# Minibinder variants against a PemK/MazF family toxin

The target was a type II toxin-antitoxin system PemK/MazF family toxin from Alphaproteobacteria.

Target sequence: MSLPSGIRPSPGQVLMCDFGPDPDNVTPPGLMVGPLAVRPEIYKERQVIVINSSNGLTTVVPLSTVAPRSPLKIHFKITAGSYDFLSHAEDSWVKADLISTVSNQRLDRPYLAGKRQTVSISKSDFREVRKTVLHALAMSQLASLLDALP

Starting binder sequence: SFTLREFKRLARGLLRRVFAKYGAQSRKGRAARRFINRQIRKGKGASAEELWDLLFSIVIFVLRLDSS

Predicted starting complex, target first:
């Protein structure tokens, strides 16, 4: 599973990311080499939002339909039904504390209408995602500067 | 509002953090100096929004140094 040759992830794009198998059920050593062999904090295939991509590596923030117990500034809710490529039944939560840099080999486009498609969140939602990233990096003062923009 | 002076202060602070962590003469330290100084040069005459975009790019650059 991987992006077609010549396609590079772009900021605000939504992709599927394979974070690897459950650590408790990992296949024998040697099958998980390179960036895929890195001990991830999360696992399984999940939807992610692209923050930045270069040199075959992409920084992503995962989406989850599980609401945080106590929403914080490191979380952002995308209301159910806001996008045809996200859940219509459950809200999708950006969880910036789980920001990760992954090999592009772990990434593929989501299915929409039975085929892989290139999809992105809106500029306004991406601005909110970038604020959660700054908060998660303990850079809250930088996030407030974004509010001074037109 | 966000000014060039504030942007430079924050950008240089991020560079100092990279130097403290990796060393100013390391590959990562030299790369960070080049990248961050380039963003500072781009900031001359930039709007507040442009300065914020430049600063955000520095933040992501520094984050990726920790991953490489």
């Amino acid at each position: 599973m991987s992006l077609p040759s010549g396609i590079r992830p772009s900021p605000g794009q939504v992709l599927m990311c394979d974070f690897g198998p459950d650590p408790d059920n990992v296949t024998p050593p040697g099958l998980m080499v390179g960036p895929l062999a890195v001990r991830p904090e999360i696992y399984k295939e999940r939807q992610v939002i692209v923050i930045n991509s270069s040199n075959g590596l992409t920084t992503v923030v995962p989406l989850s339909t599980v609401a945080p117990r106590s929403p914080l500034k490191i979380h952002f809710k995308i209301t159910a039904g806001s996008y045809d490529f996200l859940s219509h039944a459950e809200d999708s939560w950006v969880k910036a504390d789980l920001i990760s840099t992954v090999s592009n080999q772990r990434l593929d486009r989501p299915y929409l209408a039975g085929k892989r498609q290139t999809v992105s969140i809106s500029k306004s939602d991406f601005r909110e995602v970038r604020k959660t990233v700054l908060h998660a990096l303990a850079m809250s003062q930088l996030a407030s500067l974004l509010d001074a923009l037109p | 509002s966000f000014t060039l002076r504030e942007f430079k202060r924050l950008a240089r602070g991020l560079l100092r953090r990279v130097f403290a962590k990796y060393g100013a003469q390391s590959r990562k330290g030299r790369a960070a100096r080049r990248f961050i100084n380039r963003q500072i040069r781009k900031g001359k005459g930039a709007s507040a929004e442009e300065l914020w975009d430049l600063l955000f790019s520095i933040v992501i650059f520094v984050l990726r140094l920790d991953s490489s």

Every structure and binding outcome here was predicted by computation, and none was measured.

## V59Q

We begin in the binder's third helix, where Val59 lay against the target's Leu134 and Met139. With glutamine there, the variant ranked worse, and the starting design remained the parent. The model could not place this binder with confidence, so we can only suppose that a polar amide suited those greasy neighbors poorly.

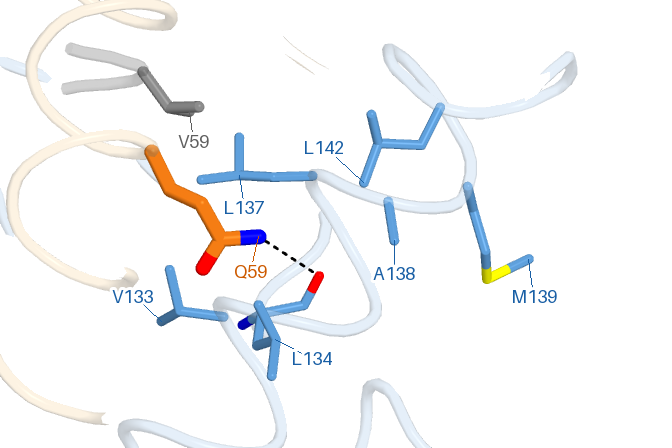
V59Q, with the old side chain in gray, the new one in orange, and target residues including Leu134 and Met139 in blue. In every panel, a dashed line is a polar contact in that particular model; some don't hold up in repeat predictions, and the text doesn't count them.

## W52F

On the same helix, Trp52 rested on target Leu134, Leu145 and Leu146. Changing it to phenylalanine was expected to enhance affinity greatly, and this variant became the parent. Phe52 kept those leucines and added Leu149, while binder Leu63 reached target Leu137. The smaller ring probably fitted the leucine cluster better and let the helix settle.

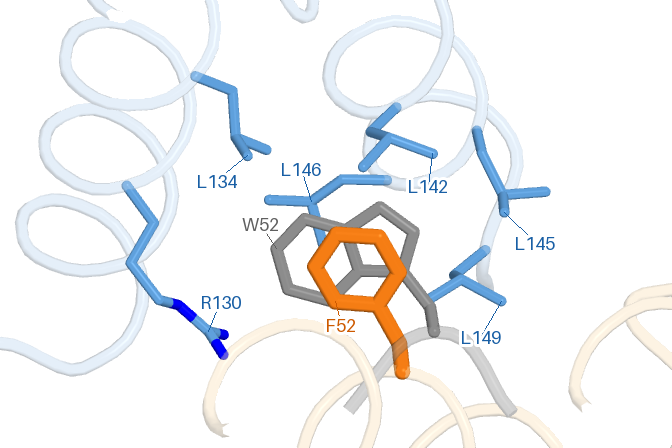
W52F among target Leu134, Leu145, Leu146 and Leu149.

## R64N

Asparagine replaced binder Arg64, which hydrogen-bonded to Asn52 and Ser54 on a target strand. Predicted affinity was about the same, and the parent kept arginine. Asn64 bonded to target Thr59 and Thr101 instead, so one set of polar contacts may have made up for the other.

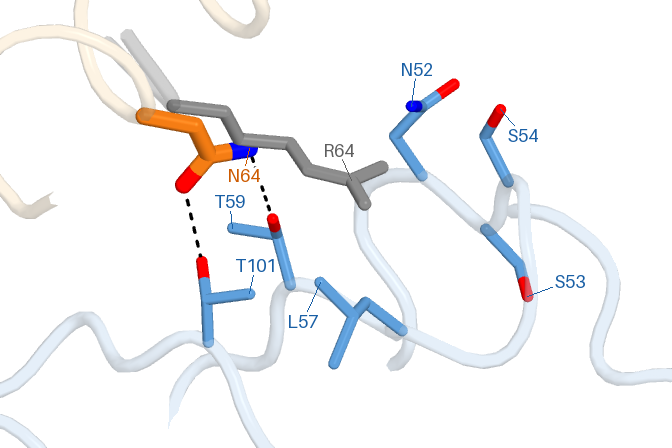
R64N beside target Asn52, Ser54, Thr59 and Thr101.

## F52I

Back in the target's leucine cluster, binder Phe52 became isoleucine. This variant ranked far worse and was set aside. Ile52 held on to target Leu146 and Leu149 but lost Leu134 and Leu145, and a new salt bridge from binder Glu49 to target Lys123 did not rescue it. A short, branched side chain apparently could not span the cluster.

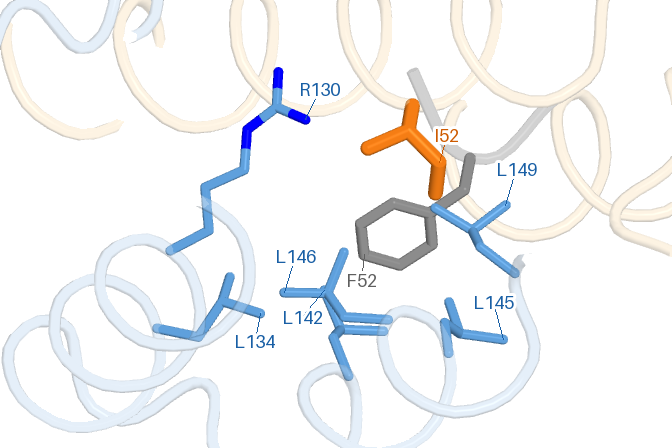
F52I with target Leu134, Leu145, Leu146 and Leu149.

## F2L

Now consider Phe2, in a loop at the binder's N-terminus, where it leaned on target Leu145 and Leu149. With leucine in its place, predicted affinity was much lower, so Phe2 stayed. Leu2 made no lasting contact with the target, which suggests that the ring's reach or flat face mattered.

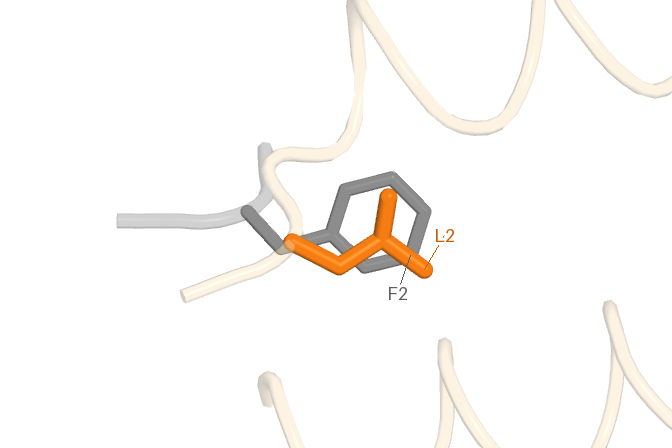
F2L, with the old binder laid onto the new pose and no target residue near enough to draw.

## F2Y

Tyrosine added a hydroxyl to that same ring beside target Leu145 and Leu149. The result was far inferior by the score, and the parent stood. Tyr2 retained only Leu145. Being aromatic was evidently not enough, perhaps because a hydroxyl is costly to accommodate near leucines.

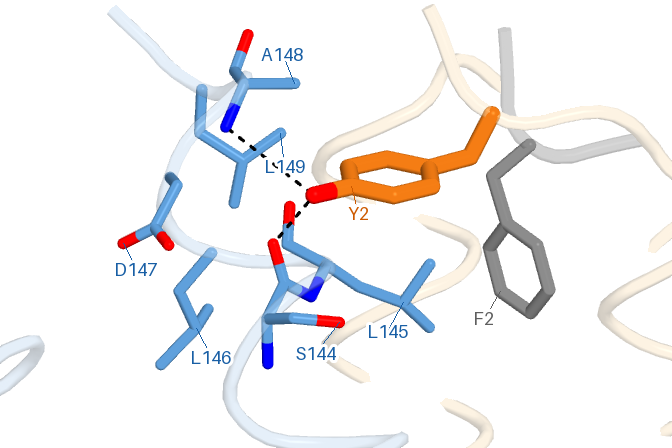
F2Y near target Leu145, Leu146 and Leu149.

## L63Y

Toward the end of the third helix, binder Leu63 touched target Ile99 and Leu137. A tyrosine here ranked better and was carried forward. Tyr63 preserved those contacts, added target Thr59 and hydrogen-bonded to the backbone of Ile99, while binder Glu49 came to rest on target Leu149. This hydroxyl had a partner, which, along with the broader packing, plausibly explains the gain.

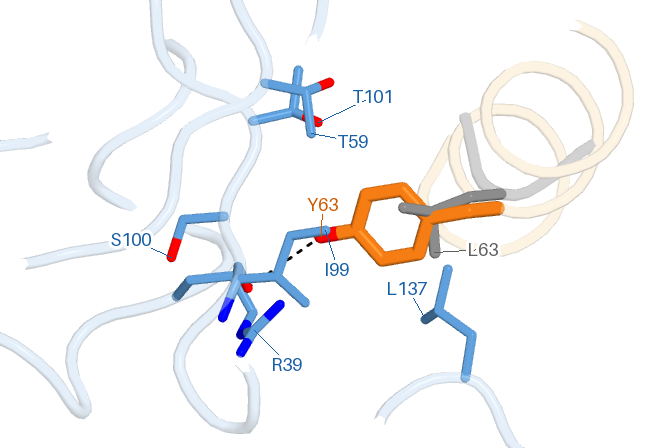
L63Y beside target Thr59, Ile99 and Leu137.

## F2A

In the new parent, binder Phe2 lay against target Leu145. Trimming it to alanine made the design less likely to bind, by the model, and the mutation was dropped. Ala2 had no stable contact, and binder Phe52 also lost Leu145. As with leucine and tyrosine, the replacement seemed to cover this hydrophobic edge less well.

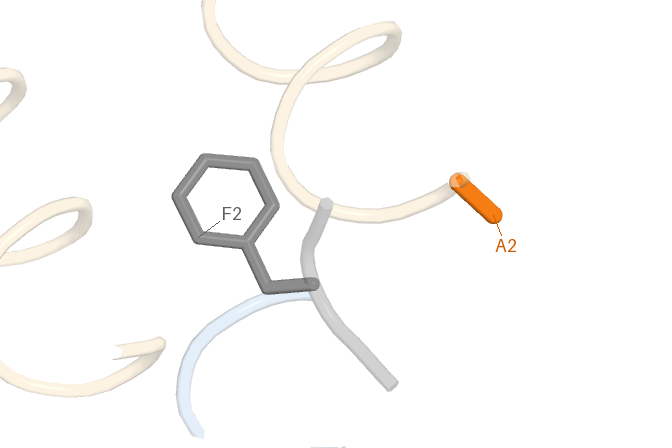
F2A, with the old binder superimposed on the new pose and no target residue within drawing range.

## R17F

In the binder's first helix, Arg17 only grazed target Met139. Mutating it to phenylalanine was expected to reduce affinity, so arginine remained. The ring found no steady partner on the target, and binder Glu49 lost target Leu149. The mutation may simply have left a hydrophobic group exposed.

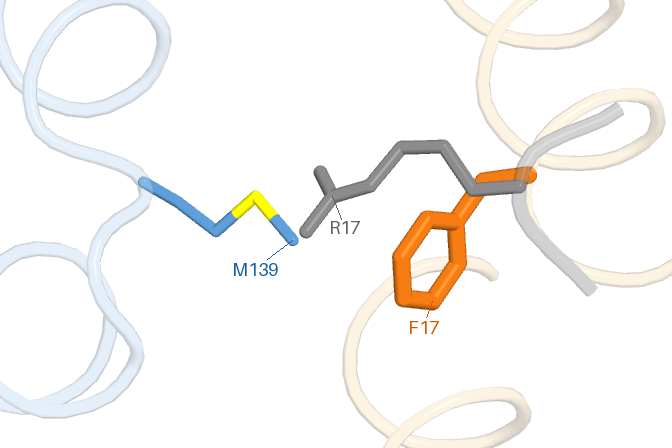
R17F near target Met139.

## F52D

Aspartate brought a negative charge to binder position 52, where phenylalanine spanned the target's leucine cluster. Predicted affinity was far lower, and Phe52 was retained. Asp52 formed a salt bridge and a backbone hydrogen bond with target Arg130 but, like isoleucine, lost Leu134 and Leu145. The polar bonds probably could not repay the lost packing and the cost of putting a charge among leucines.

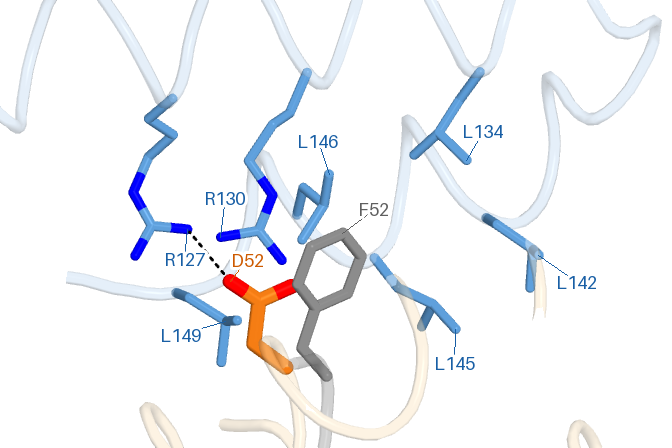
F52D with target Arg130, Leu134, Leu145, Leu146 and Leu149.

## I60V

Binder Ile60 sat on the target strand at Ile51 and Asn52, and valine shortened it by a carbon. The variant ranked worse and was not kept. Val60 touched the same residues and target Thr59 too, so the contacts alone do not explain the loss. Isoleucine may have filled the space more snugly.

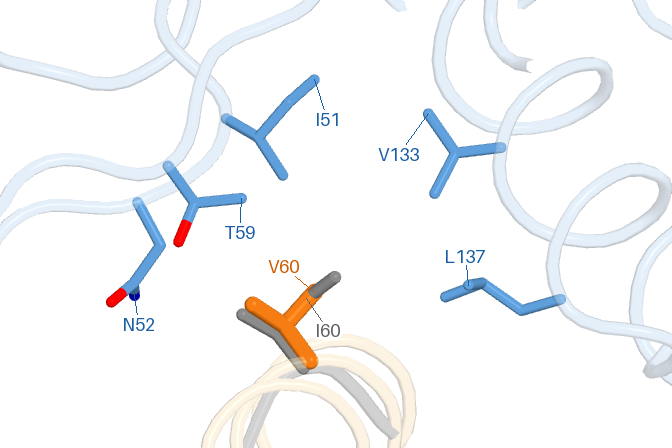
I60V against target Ile51, Asn52 and Thr59.

## R64V

We return to binder Arg64, which bonded to target Asn52 and Ser54 and lay along Leu57. Valine in its place ranked about level, leaving the parent unchanged. Val64 merely brushed target Thr59 and Thr101. As with asparagine, the implication is that arginine's hydrogen bonds brought little net benefit.

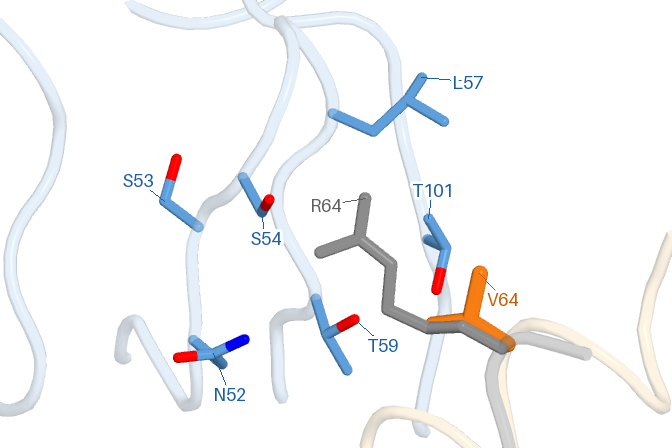
R64V near target Asn52, Ser54, Thr59 and Thr101.

## R64A

Alanine cut the same arginine, with its bonds to target Asn52 and Ser54, back to a methyl group. This variant was inferior by the score and was discarded. Ala64 skimmed target Thr59 and Thr101 just as valine had, so the contacts do not separate them. Some side-chain bulk may be needed here.

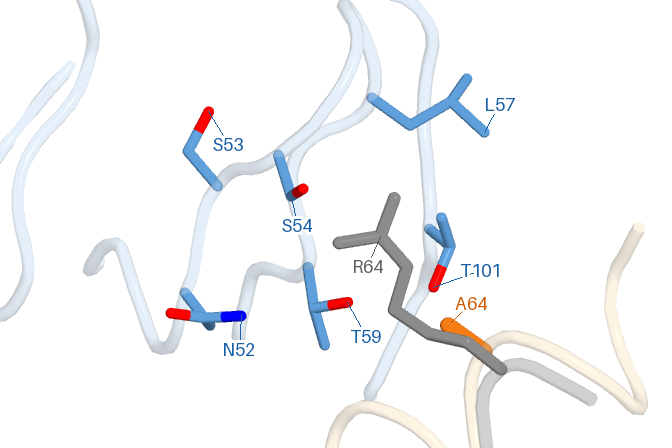
R64A near target Asn52, Ser54, Thr59 and Thr101.

## A48E

Early in the third helix, binder Ala48 made glancing contact with target Leu149. With glutamate, predicted affinity was lower, and alanine stayed. Glu48 had no persistent target contact, and its neighbor Glu49 lost Leu149. A charge was perhaps unwelcome at this hydrophobic rim.

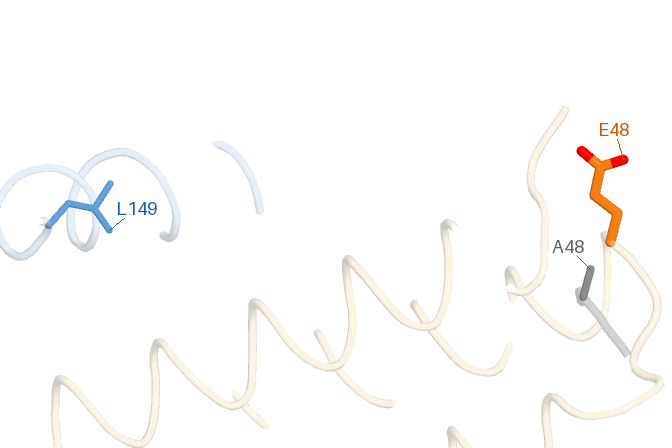
A48E beside target Leu149.

## R17M

Methionine replaced binder Arg17, at the fringe of target Met139. By the model, this variant was less likely to bind, and the parent held. Met17 still only grazed Met139, while binder Glu49 and Phe52 lost target Leu149 and Leu145, respectively. Both hydrophobic replacements thus ranked below arginine, possibly because this position faced mostly solvent.

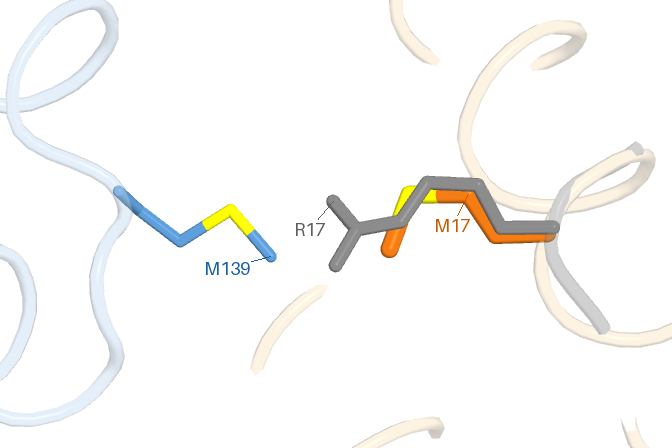
R17M near target Met139.

## Y63W

Binder Tyr63 contacted target Thr59, Ile99 and Leu137 and bonded to the Ile99 backbone. Tryptophan left predicted affinity essentially unchanged, so tyrosine was kept. Trp63 added target Ser100 but lacked the backbone bond, and binder Arg64 lost its hydrogen bonds to the target. Wider packing may have offset those losses.

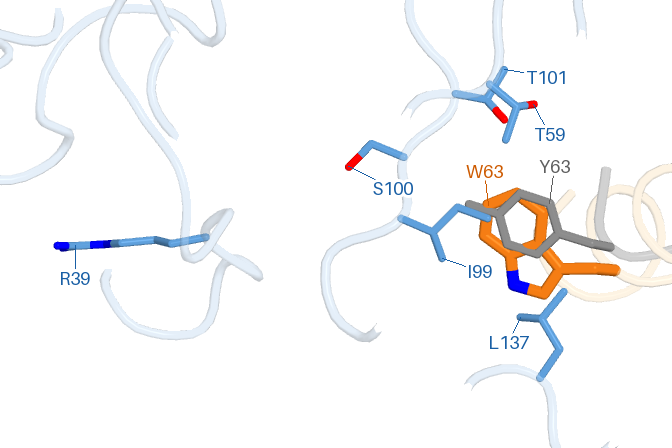
Y63W with target Thr59, Ile99, Ser100 and Leu137.

## A24K

Ala24, in a binder loop, had no regular contact with the target. A lysine there ranked about the same and was not adopted. Lys24 did not engage the target either, as one might expect of a tolerant position away from the interface.

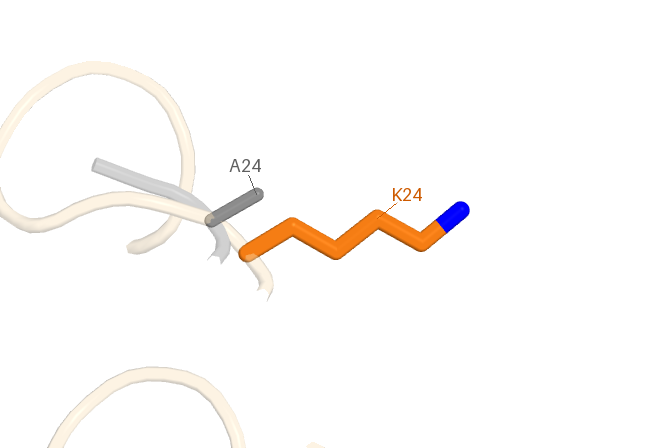
A24K, with no target residue close enough to show.

## V62I

Binder Val62 lay in the third helix without any steady target contact, and isoleucine lengthened it by a carbon. The variant was superior by the score and became the parent. Ile62 also stayed off the target, so the contacts do not explain the gain. Better packing within the binder, or isoleucine's greater helix propensity, might be responsible.

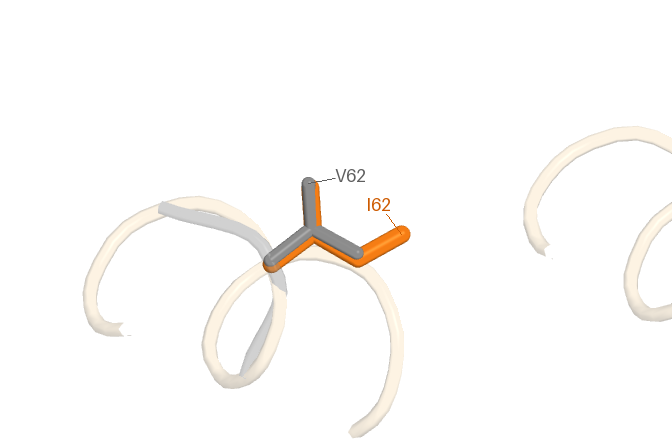
V62I, with no target residue close enough to show.

## W52F, L63Y and V62I together

The best design carried these three mutations and ranked far better than the start, with a confidently predicted interface.

Final binder sequence: SFTLREFKRLARGLLRRVFAKYGAQSRKGRAARRFINRQIRKGKGASAEELFDLLFSIVIFIYRLDSS

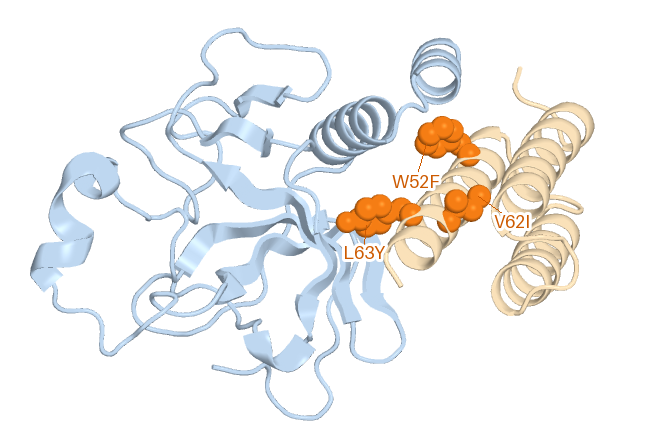
The whole final complex, with the target in pale blue, the binder in pale orange and the side chains that differ from the start as orange spheres.

So what did this target want? The predictions favored a binder helix with well-fitted hydrophobic side chains along one face. Binder Phe52 occupied the leucine cluster, where it far outranked tryptophan, isoleucine and aspartate. Binder Val59 met target Leu134, and binder Ile60 covered target Ile51 and Asn52. Position 63 favored a large aromatic, tyrosine or tryptophan, against target Ile99 and Leu137. Binder Phe56 and the salt bridge from Asp53 to target Arg130 also carried the modelled interface, as did binder Leu10, Leu14 and Leu55, though none of these was varied.

At the binder's edges, the predictions favored phenylalanine at position 2, alanine over glutamate at 48 and something larger than alanine at 64. Off the interface, they preferred isoleucine to valine at 62. They argued against shrinking Phe52 or Ile60, placing polar groups against the target's leucine and methionine surface, and adding hydrophobic side chains at position 17, where there was little to touch.